# A helical minibinder against Mediator subunit 21

Our target was subunit 21 of Mediator, the RNA polymerase II transcription complex, from Hypocreomycetidae. We began with a 94-residue minibinder.

The target sequence: MSFEGLQERLTALQETTSQLQELIDRLHNLTFQPGSVPLGGPDDDNVGTELSAEISQILREEEDELELLQEEVEDIRSGRPGSETEHTKTRLKDGLERLQQELKSLQGFAQLAAQL

The starting design: SKDEEKKALEEQIETLKNNINRFESLRDYIKEQIKELKEQVEEIEKKGDKGKKEEVEKKKKMIKRRKKMLEQADDALESLEEELEDAEEELEAL

In silico complex, binder last:
């Protein structure tokens, strides 16, 4: 796959992650109401449970695609040091790594928020 | 180009700050839950209401679980703050 094709897939993942952040913000707002301490059991979480399940499914799909992209970028032949080809490959790797760290953080937050 | 690298780093830094704020809010909320649960247990034990032993044990389990969640939130914050520091140093070097 060309660098342009890989960049388009990375951009699509970044856009999906931005939409996921909106879902995370909704979960945050449902979980953390100022000045309240919910002591509810498992019986009172229907909307939050559905939202958490949706977030988890999207995270898994994004992590699977991210892993595929990382493998495809690593399969690209390296250019000469300092070349524009090598710069472009390095930029894709860095973007994928940054996205991977972001998804890991979002998954950690969603898992903790769902336990409340 | 340097402009593209700078933009990518600035976006990363903004994302890290947002996630740090989310985890800080989560940590503070869990601390408030622990405080409230401890006050509820204290009140029951002060009154000596023996009919509520099961309720006290449930609340103590909730406290223990929340303390474990605090450790997880603190670990995530430590990692995010390190990533933020690294990203800010990289941006400054550009």
């Amino acid at each position: 796959m060309s660098f342009e094709g890989l960049q388009e897939r990375l951009t699509a993942l970044q856009e999906t992650t931005s939409q996921l952040q909106e879902l995370i913000d909704r979960l945050h707002n449902l979980t953390f109401q100022p000045g309240s301490v919910p002591l509810g059991g498992p019986d009172d979480d229907n909307v939050g449970t559905e939202l958490s399940a949706e977030i988890s499914q999207i995270l898994r799909e994004e992590e699977d695609e991210l892993e595929l992209l990382q493998e495809e970028v690593e399969d690209i032949r390296s250019g000469r040091p300092g070349s524009e080809t090598e710069h472009t490959k390095t930029r894709l790797k860095d973007g994928l790594e940054r996205l991977q760290q972001e998804l890991k953080s979002l998954q950690g937050f969603a898992q903790l928020a769902a336990q409340l | 180009s340097k402009d593209e690298e700078k933009k990518a780093l600035e976006e990363q830094i903004e994302t890290l700050k947002n996630n740090i704020n989310r985890f800080e809010s989560l940590r503070d909320y869990i601390k408030e839950q622990i405080k409230e649960l401890k006050e509820q247990v204290e009140e029951i034990e002060k009154k000596g209401d023996k009919g509520k032993k099961e309720e006290v044990e449930k609340k103590k389990k909730m406290i223990k679980r929340r303390k474990k969640m605090l450790e997880q939130a603190d670990d995530a914050l430590e990692s995010l703050e390190e990533e933020l520091e690294d990203a800010e140093e990289e941006l400054e070097a550009l």

Nothing was measured in a lab; every structure and every effect came from computation.

The binder's first helix ran along the target. Its Gln12 and Thr15 met target Arg98 and Glu102, and its Arg22 formed a salt bridge with target Asp25. Binder Phe23 and Leu26 rested on a hydrophobic patch around target Phe109 and Leu112, while binder Tyr29, Gln33 and Glu36 faced a loop. From the second helix, Arg65, Met69 and Gln72 reached the target's C-terminal end.

Each variant changed the binder and was compared with the parent sequence, the best design up to that point.

## The target's helical face and loop

We start with Gln12 to Glu and Gln72 to Trp, under which predicted binding suffered badly. Gln12 had lain against target Arg98, and Gln72 against target Leu112. Glutamate might seem to suit an arginine, and tryptophan a leucine, but the variant could not be placed reliably. The bulky indole may have crowded the interface, though neither mutation was tested alone.

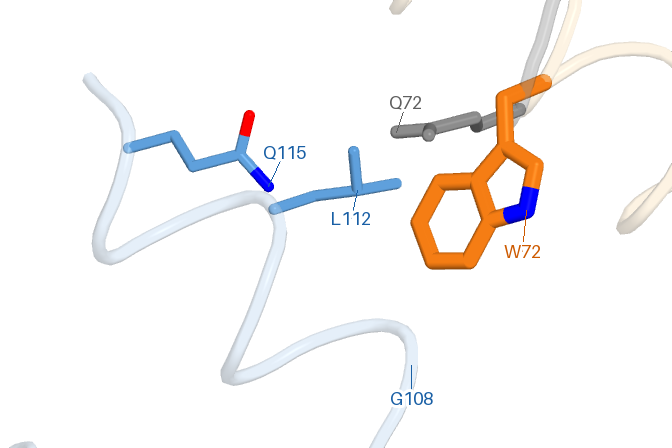
Gln72 to Trp is overlaid on the earlier pose near target Gly108, Leu112 and Gln115, with the old side chain gray, the new one orange and the target blue. These views use one predicted model apiece and draw its polar contacts as dashes; the discussion ignores those that don't recur across predictions.

After Tyr29 to Val, modelled binding was on par with the parent sequence. Tyrosine had hydrogen-bonded to the backbone of target Thr31 and touched target Phe32, Pro38 and Leu116. Valine kept only Phe32, while binder Leu26 picked up Leu116. The large ring was apparently dispensable.

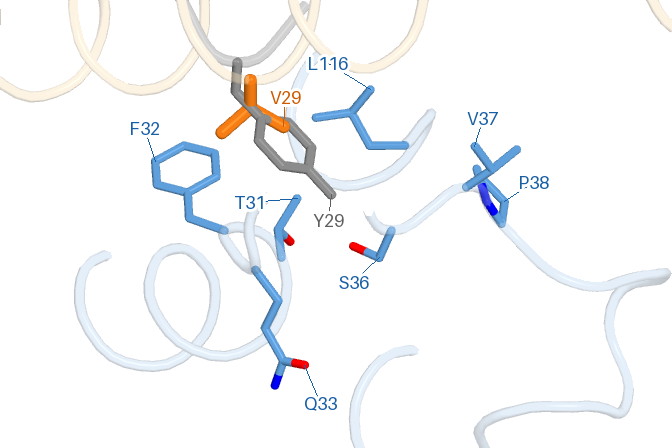
Tyr29 to Val is shown with target Thr31, Phe32, Pro38 and Leu116.

Combining Leu26 to Gly, Tyr29 to Phe and Glu36 to Asp greatly weakened predicted binding, leaving no dependable pose. Leu26 had sat among target Phe32, Phe109 and Leu112. Glycine removes that side chain and tends to destabilize helices, so it was the natural suspect. However, position 29 also lost its hydroxyl, and the acid beside target Val37 became shorter.

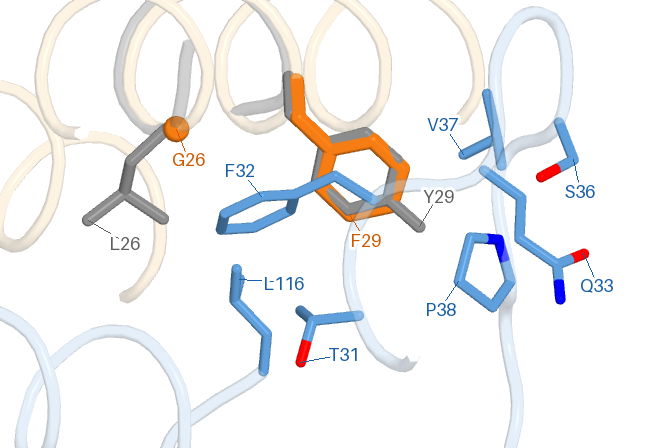
Tyr29 to Phe and Leu26 to Gly are overlaid on the earlier pose near target Thr31, Phe32 and Leu116.

Introduced together, Glu4 to Lys, Asn19 to Thr and Arg66 to Val were a major setback for computed binding. The old residues had only grazed the target: Glu4 at Arg91, Asn19 around Ser105, and Arg66 at Leu116. Such light contacts did not explain why the pose became uncertain. Charge repulsion near Arg91, or beta-branched residues straining the helices, may have contributed.

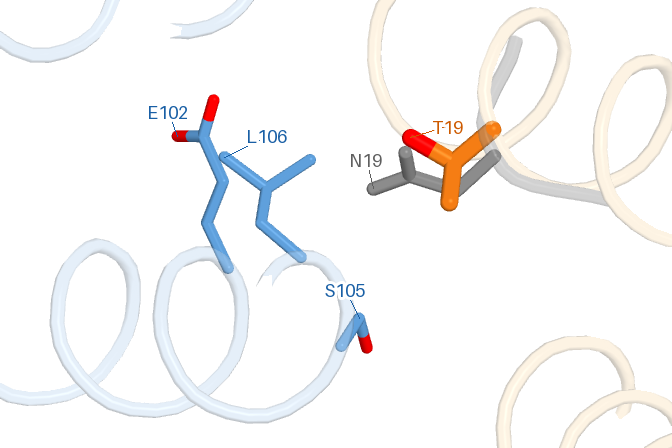
Asn19 to Thr is overlaid on the earlier pose beside target Glu102, Ser105 and Leu106.

With Tyr29 to Asn, predicted binding improved. Asparagine gave up the bond to target Thr31, stayed against target Phe32 and formed a hydrogen bond with target His28. Binder Ile30 and Gln33 also settled against Phe32, although some helical packing was lost. Since valine had made no difference, the polar amide probably mattered more than shrinkage alone. This variant became the parent sequence.

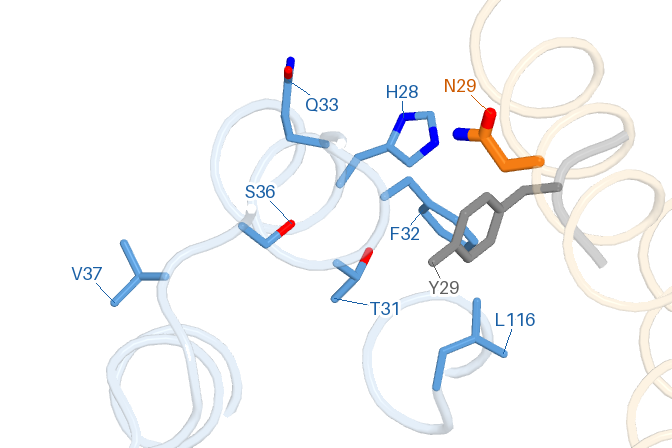
Tyr29 to Asn is shown with target His28, Thr31 and Phe32.

## The target's C-terminal end and nearby helix

After Gln33 to Asp and Gln72 to Asn, expected binding was far worse than that of the parent sequence. The glutamines had touched target Phe32 and Leu112, respectively, and the variant had no trustworthy placement. Shorter polar side chains may have suited these hydrophobic partners poorly, but their effects could not be separated.

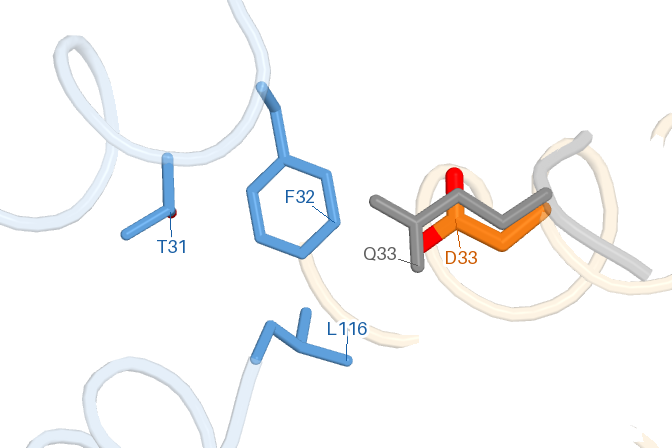
Gln33 to Asp is overlaid on the earlier pose near target Thr31, Phe32 and Leu116.

Changing Arg65 to His preserved predicted binding. Arginine had hydrogen-bonded to the backbone of target Gln115, and histidine also bonded to that residue. Some packing on target Phe32 and Leu116 disappeared elsewhere. Arginine itself seemed unnecessary here, but with no gain, it stayed.

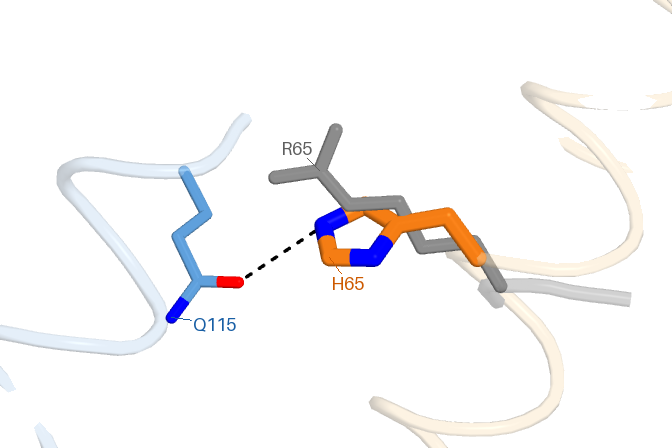
Arg65 to His is shown beside target Gln115.

Together, Asn19 to Leu, Arg65 to Lys and Lys68 to Asp were a neutral change for modelled binding. Leucine packed against target Ser105 and Leu106, which asparagine had only brushed. Lysine touched target Gln115 without the hydrogen bond, and position 68 remained out of steady contact. Binder Asn29 lost its bond to target His28, so gains and losses may have cancelled.

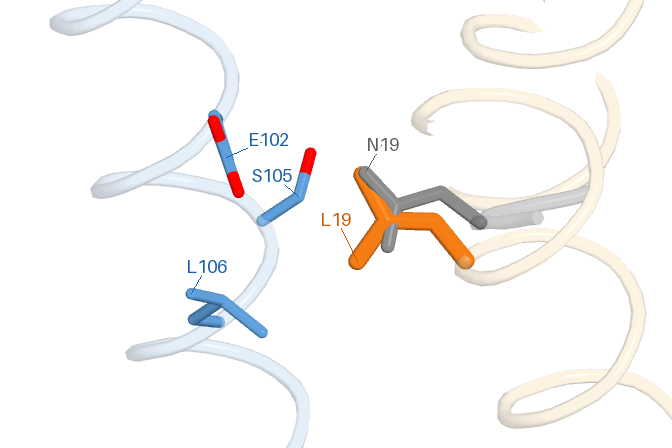
Asn19 to Leu is shown with target Glu102, Ser105 and Leu106.

With Gln12 to Asp, Arg65 to His and Gln72 to Thr, predicted binding suffered. Aspartate turned the contact with target Arg98 into a salt bridge, histidine bonded to target Gln115, and threonine still touched target Leu112. Packing on target Phe32 thinned, but that had also happened with the harmless histidine mutation alone. Suspicion therefore fell on positions 12 and 72. A new salt bridge had not guaranteed a gain.

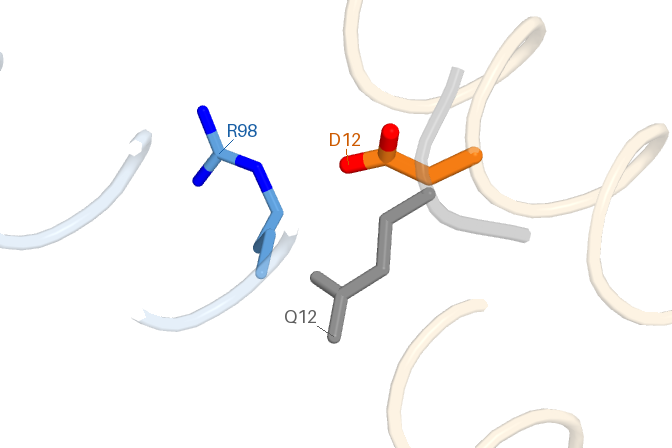
Gln12 to Asp is shown beside target Arg98.

## Along the binder's first helix

After Leu9 to Thr, computed binding matched that of the parent sequence. Neither residue held a steady contact with the target, which probably explains the tolerance. Binder Phe23 regained target Leu112 without evident benefit.

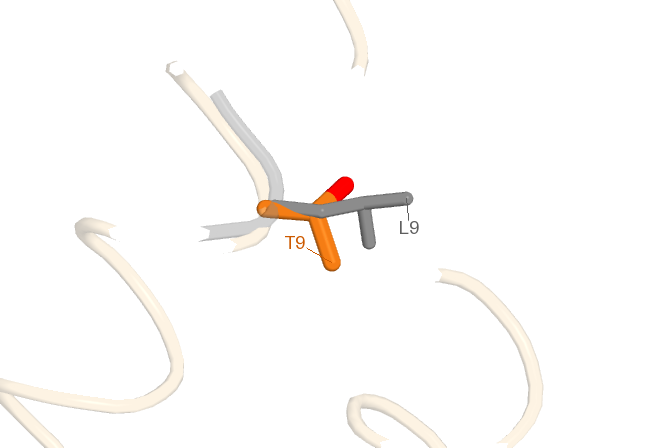
Leu9 to Thr is shown, with no target residue close enough to draw.

The consequence of Glu5 to Asp, Gln12 to Trp and Ser25 to Val was stronger predicted binding. Position 5, previously without a steady partner, hydrogen-bonded to target His87. Tryptophan covered target Gln101 as well as Arg98, and a broad indole suits the flat guanidinium and long stem of arginine. Valine packed against target His28, which serine had scarcely reached. Any of these could have helped, and all three were carried forward.

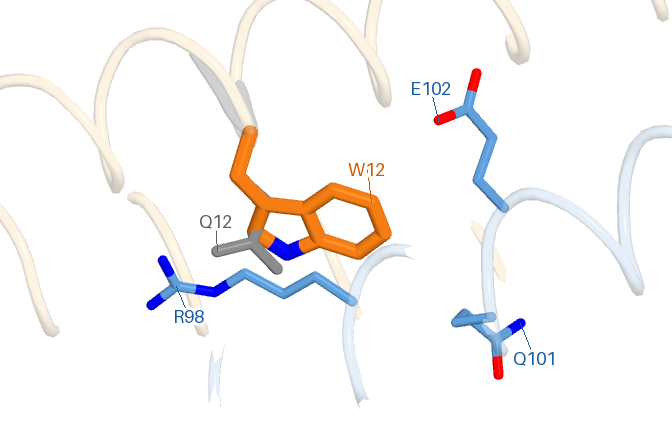
Gln12 to Trp is shown with target Arg98, Gln101 and Glu102.

Introduced into this binder, Glu36 to Ile and Lys68 to Glu were an improvement for expected binding. Glutamate at 36 had only skimmed target Val37, whereas isoleucine lay along target Gly35, Ser36 and Val37. Binder Glu32 also gained packing on target Phe32 and a bond to the Gly35 backbone, while bonds to target His87 and the Gln115 backbone were lost.

Position 68 had no steady partner either way. A closer hydrophobic fit to the loop was thus the likelier explanation, though a charge effect remained possible. Both mutations entered the parent sequence.

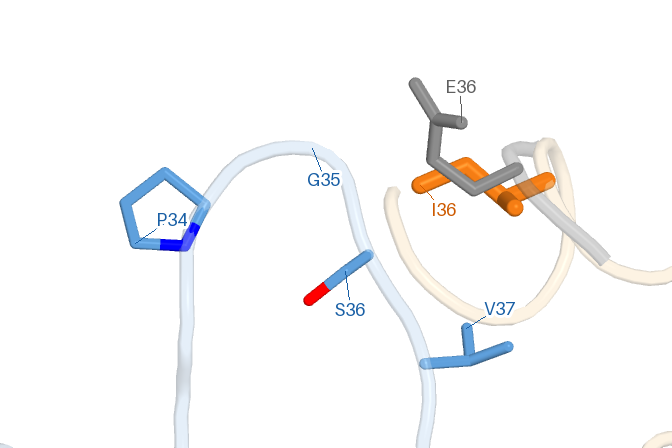
Glu36 to Ile is shown with target Pro34, Gly35, Ser36 and Val37.

## Around the hydrophobic patch and beyond

With Leu80 to Ile, predicted binding was unaffected. Both isomers made only glancing contact with target Ser105, so their shape probably mattered little. Binder Asn19 gained a bond to target Glu102, and binder Phe23 touched target Gly108, without changing the outcome.

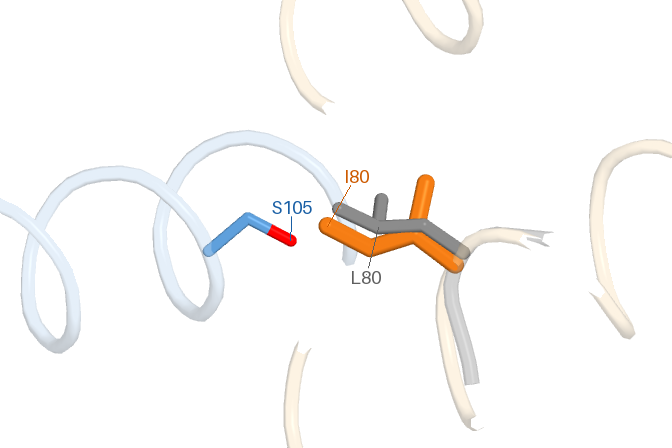
Leu80 to Ile is shown near target Ser105.

After Phe23 to Leu, Glu32 to Arg and Gln40 to Trp, modelled binding fell far below that of the parent sequence, and no convincing pose emerged. Phe23 had rested on target Ser105 and Phe109, Glu32 had engaged the loop, and Gln40 had just reached target Val37. Losing the aromatic ring, reversing a charge and adding bulk were all plausible causes.

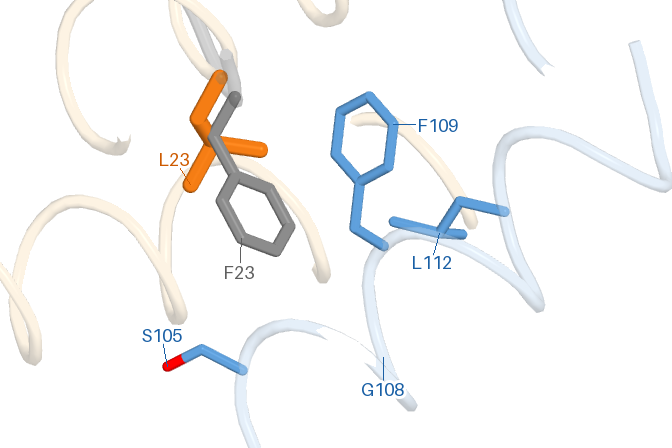
Phe23 to Leu is overlaid on the earlier pose among target Ser105, Gly108, Phe109 and Leu112.

Combining Thr15 to Lys, Arg65 to Asn and Met69 to Ser weakened predicted binding. Lysine made a salt bridge with target Glu102, where threonine had simply packed. However, asparagine lost hold of target Gln115, and serine hardly reached target Leu112 and Gln115, which methionine had covered. Binder Glu32 also let go of the loop. These losses presumably outweighed the new ion pair.

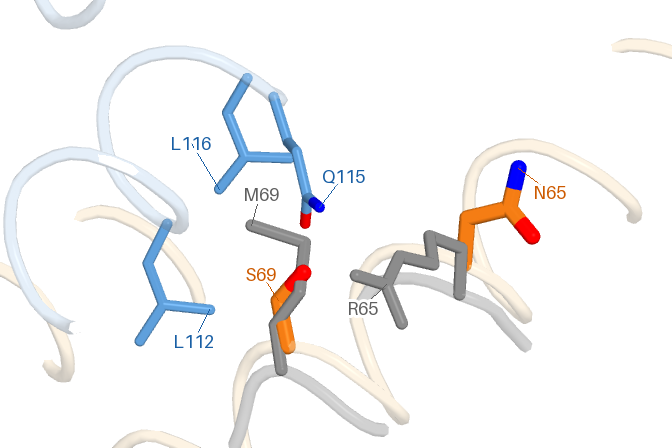
Met69 to Ser and Arg65 to Asn are shown with target Leu112, Gln115 and Leu116.

On its own, Met69 to Asn was a setback for computed binding. Asparagine kept target Leu112 and exchanged target Gln115 for Leu116, while binder Leu26 and Gln33 lost Leu116 and binder Ile30 and Arg66 gained it. Together with the serine variant, this suggested that the leucine-rich surface preferred a long, nonpolar side chain to a short, polar one.

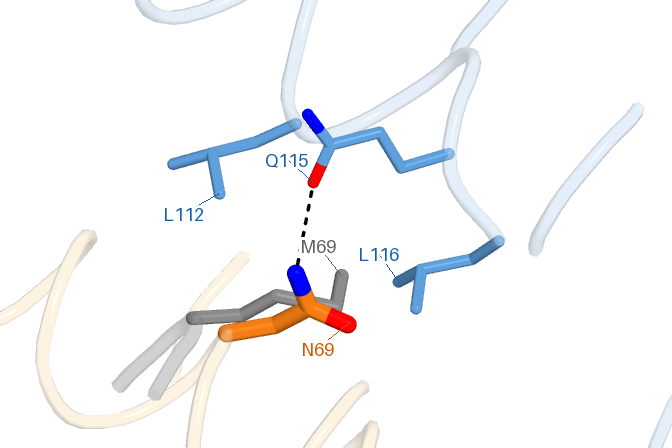
Met69 to Asn is shown with target Leu112, Gln115 and Leu116.

With Lys6 to Ile, predicted binding was unchanged. Neither side chain engaged the target steadily, so the swap apparently had little to act on.

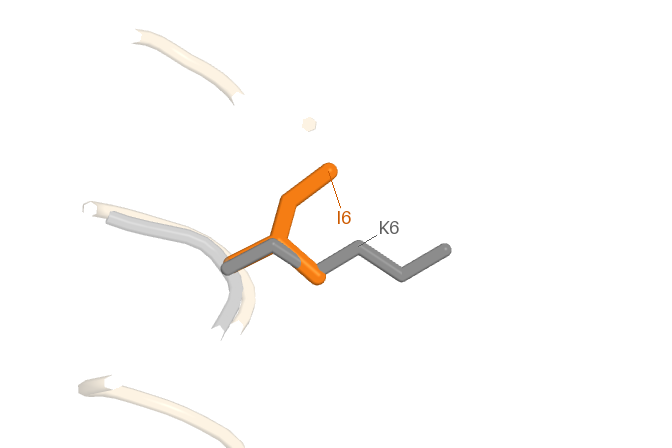
Lys6 to Ile is shown, with no target residue near enough to appear.

## What this target wants

The best design carried Glu5 to Asp, Gln12 to Trp, Ser25 to Val, Tyr29 to Asn, Glu36 to Ile and Lys68 to Glu. Its predicted binding was far better than the start's, with a confidently modelled interface.

The final sequence: SKDEDKKALEEWIETLKNNINRFEVLRDNIKEQIKILKEQVEEIEKKGDKGKKEEVEKKKKMIKRRKEMLEQADDALESLEEELEDAEEELEAL

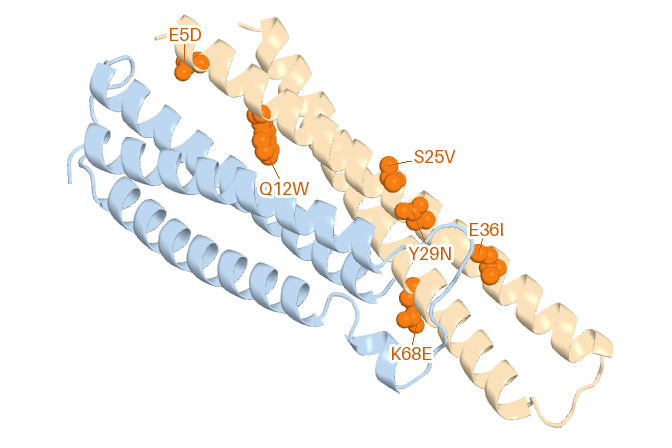
The whole final complex is shown with the target pale blue, the binder pale orange and side chains that differ from the start as orange spheres.

The predictions favored a hydrophobic center, with binder Phe23 and Leu26 on target Phe109, and binder Leu26 and Met69 on target Leu112. At the loop, they favored a small amide at binder position 29, bonding to target His28, and hydrophobic Ile36 along target Gly35 to Val37. Further along the helix, they favored aromatic Trp12 over target Arg98 and Gln101. Of these gains, only Asn29 was isolated.

Polar contacts framed that center in the final model. Binder Glu4 and Asp5 paired with target Arg91, binder Glu90 with target Arg98, and binder Arg22 with target Asp25. Binder Arg65 and Arg66 bonded to the target's C-terminal end, though position 65 also tolerated histidine.

The predictions argued against short polar residues at binder position 69. Less certainly, because the mutations came in groups, they discouraged shrinking binder Phe23, Leu26 or Gln33, replacing binder Gln72, or placing an acid at binder position 12. Overall, they favored keeping the hydrophobic center covered and extending the fit outward, while added salt bridges did not make up for losses elsewhere.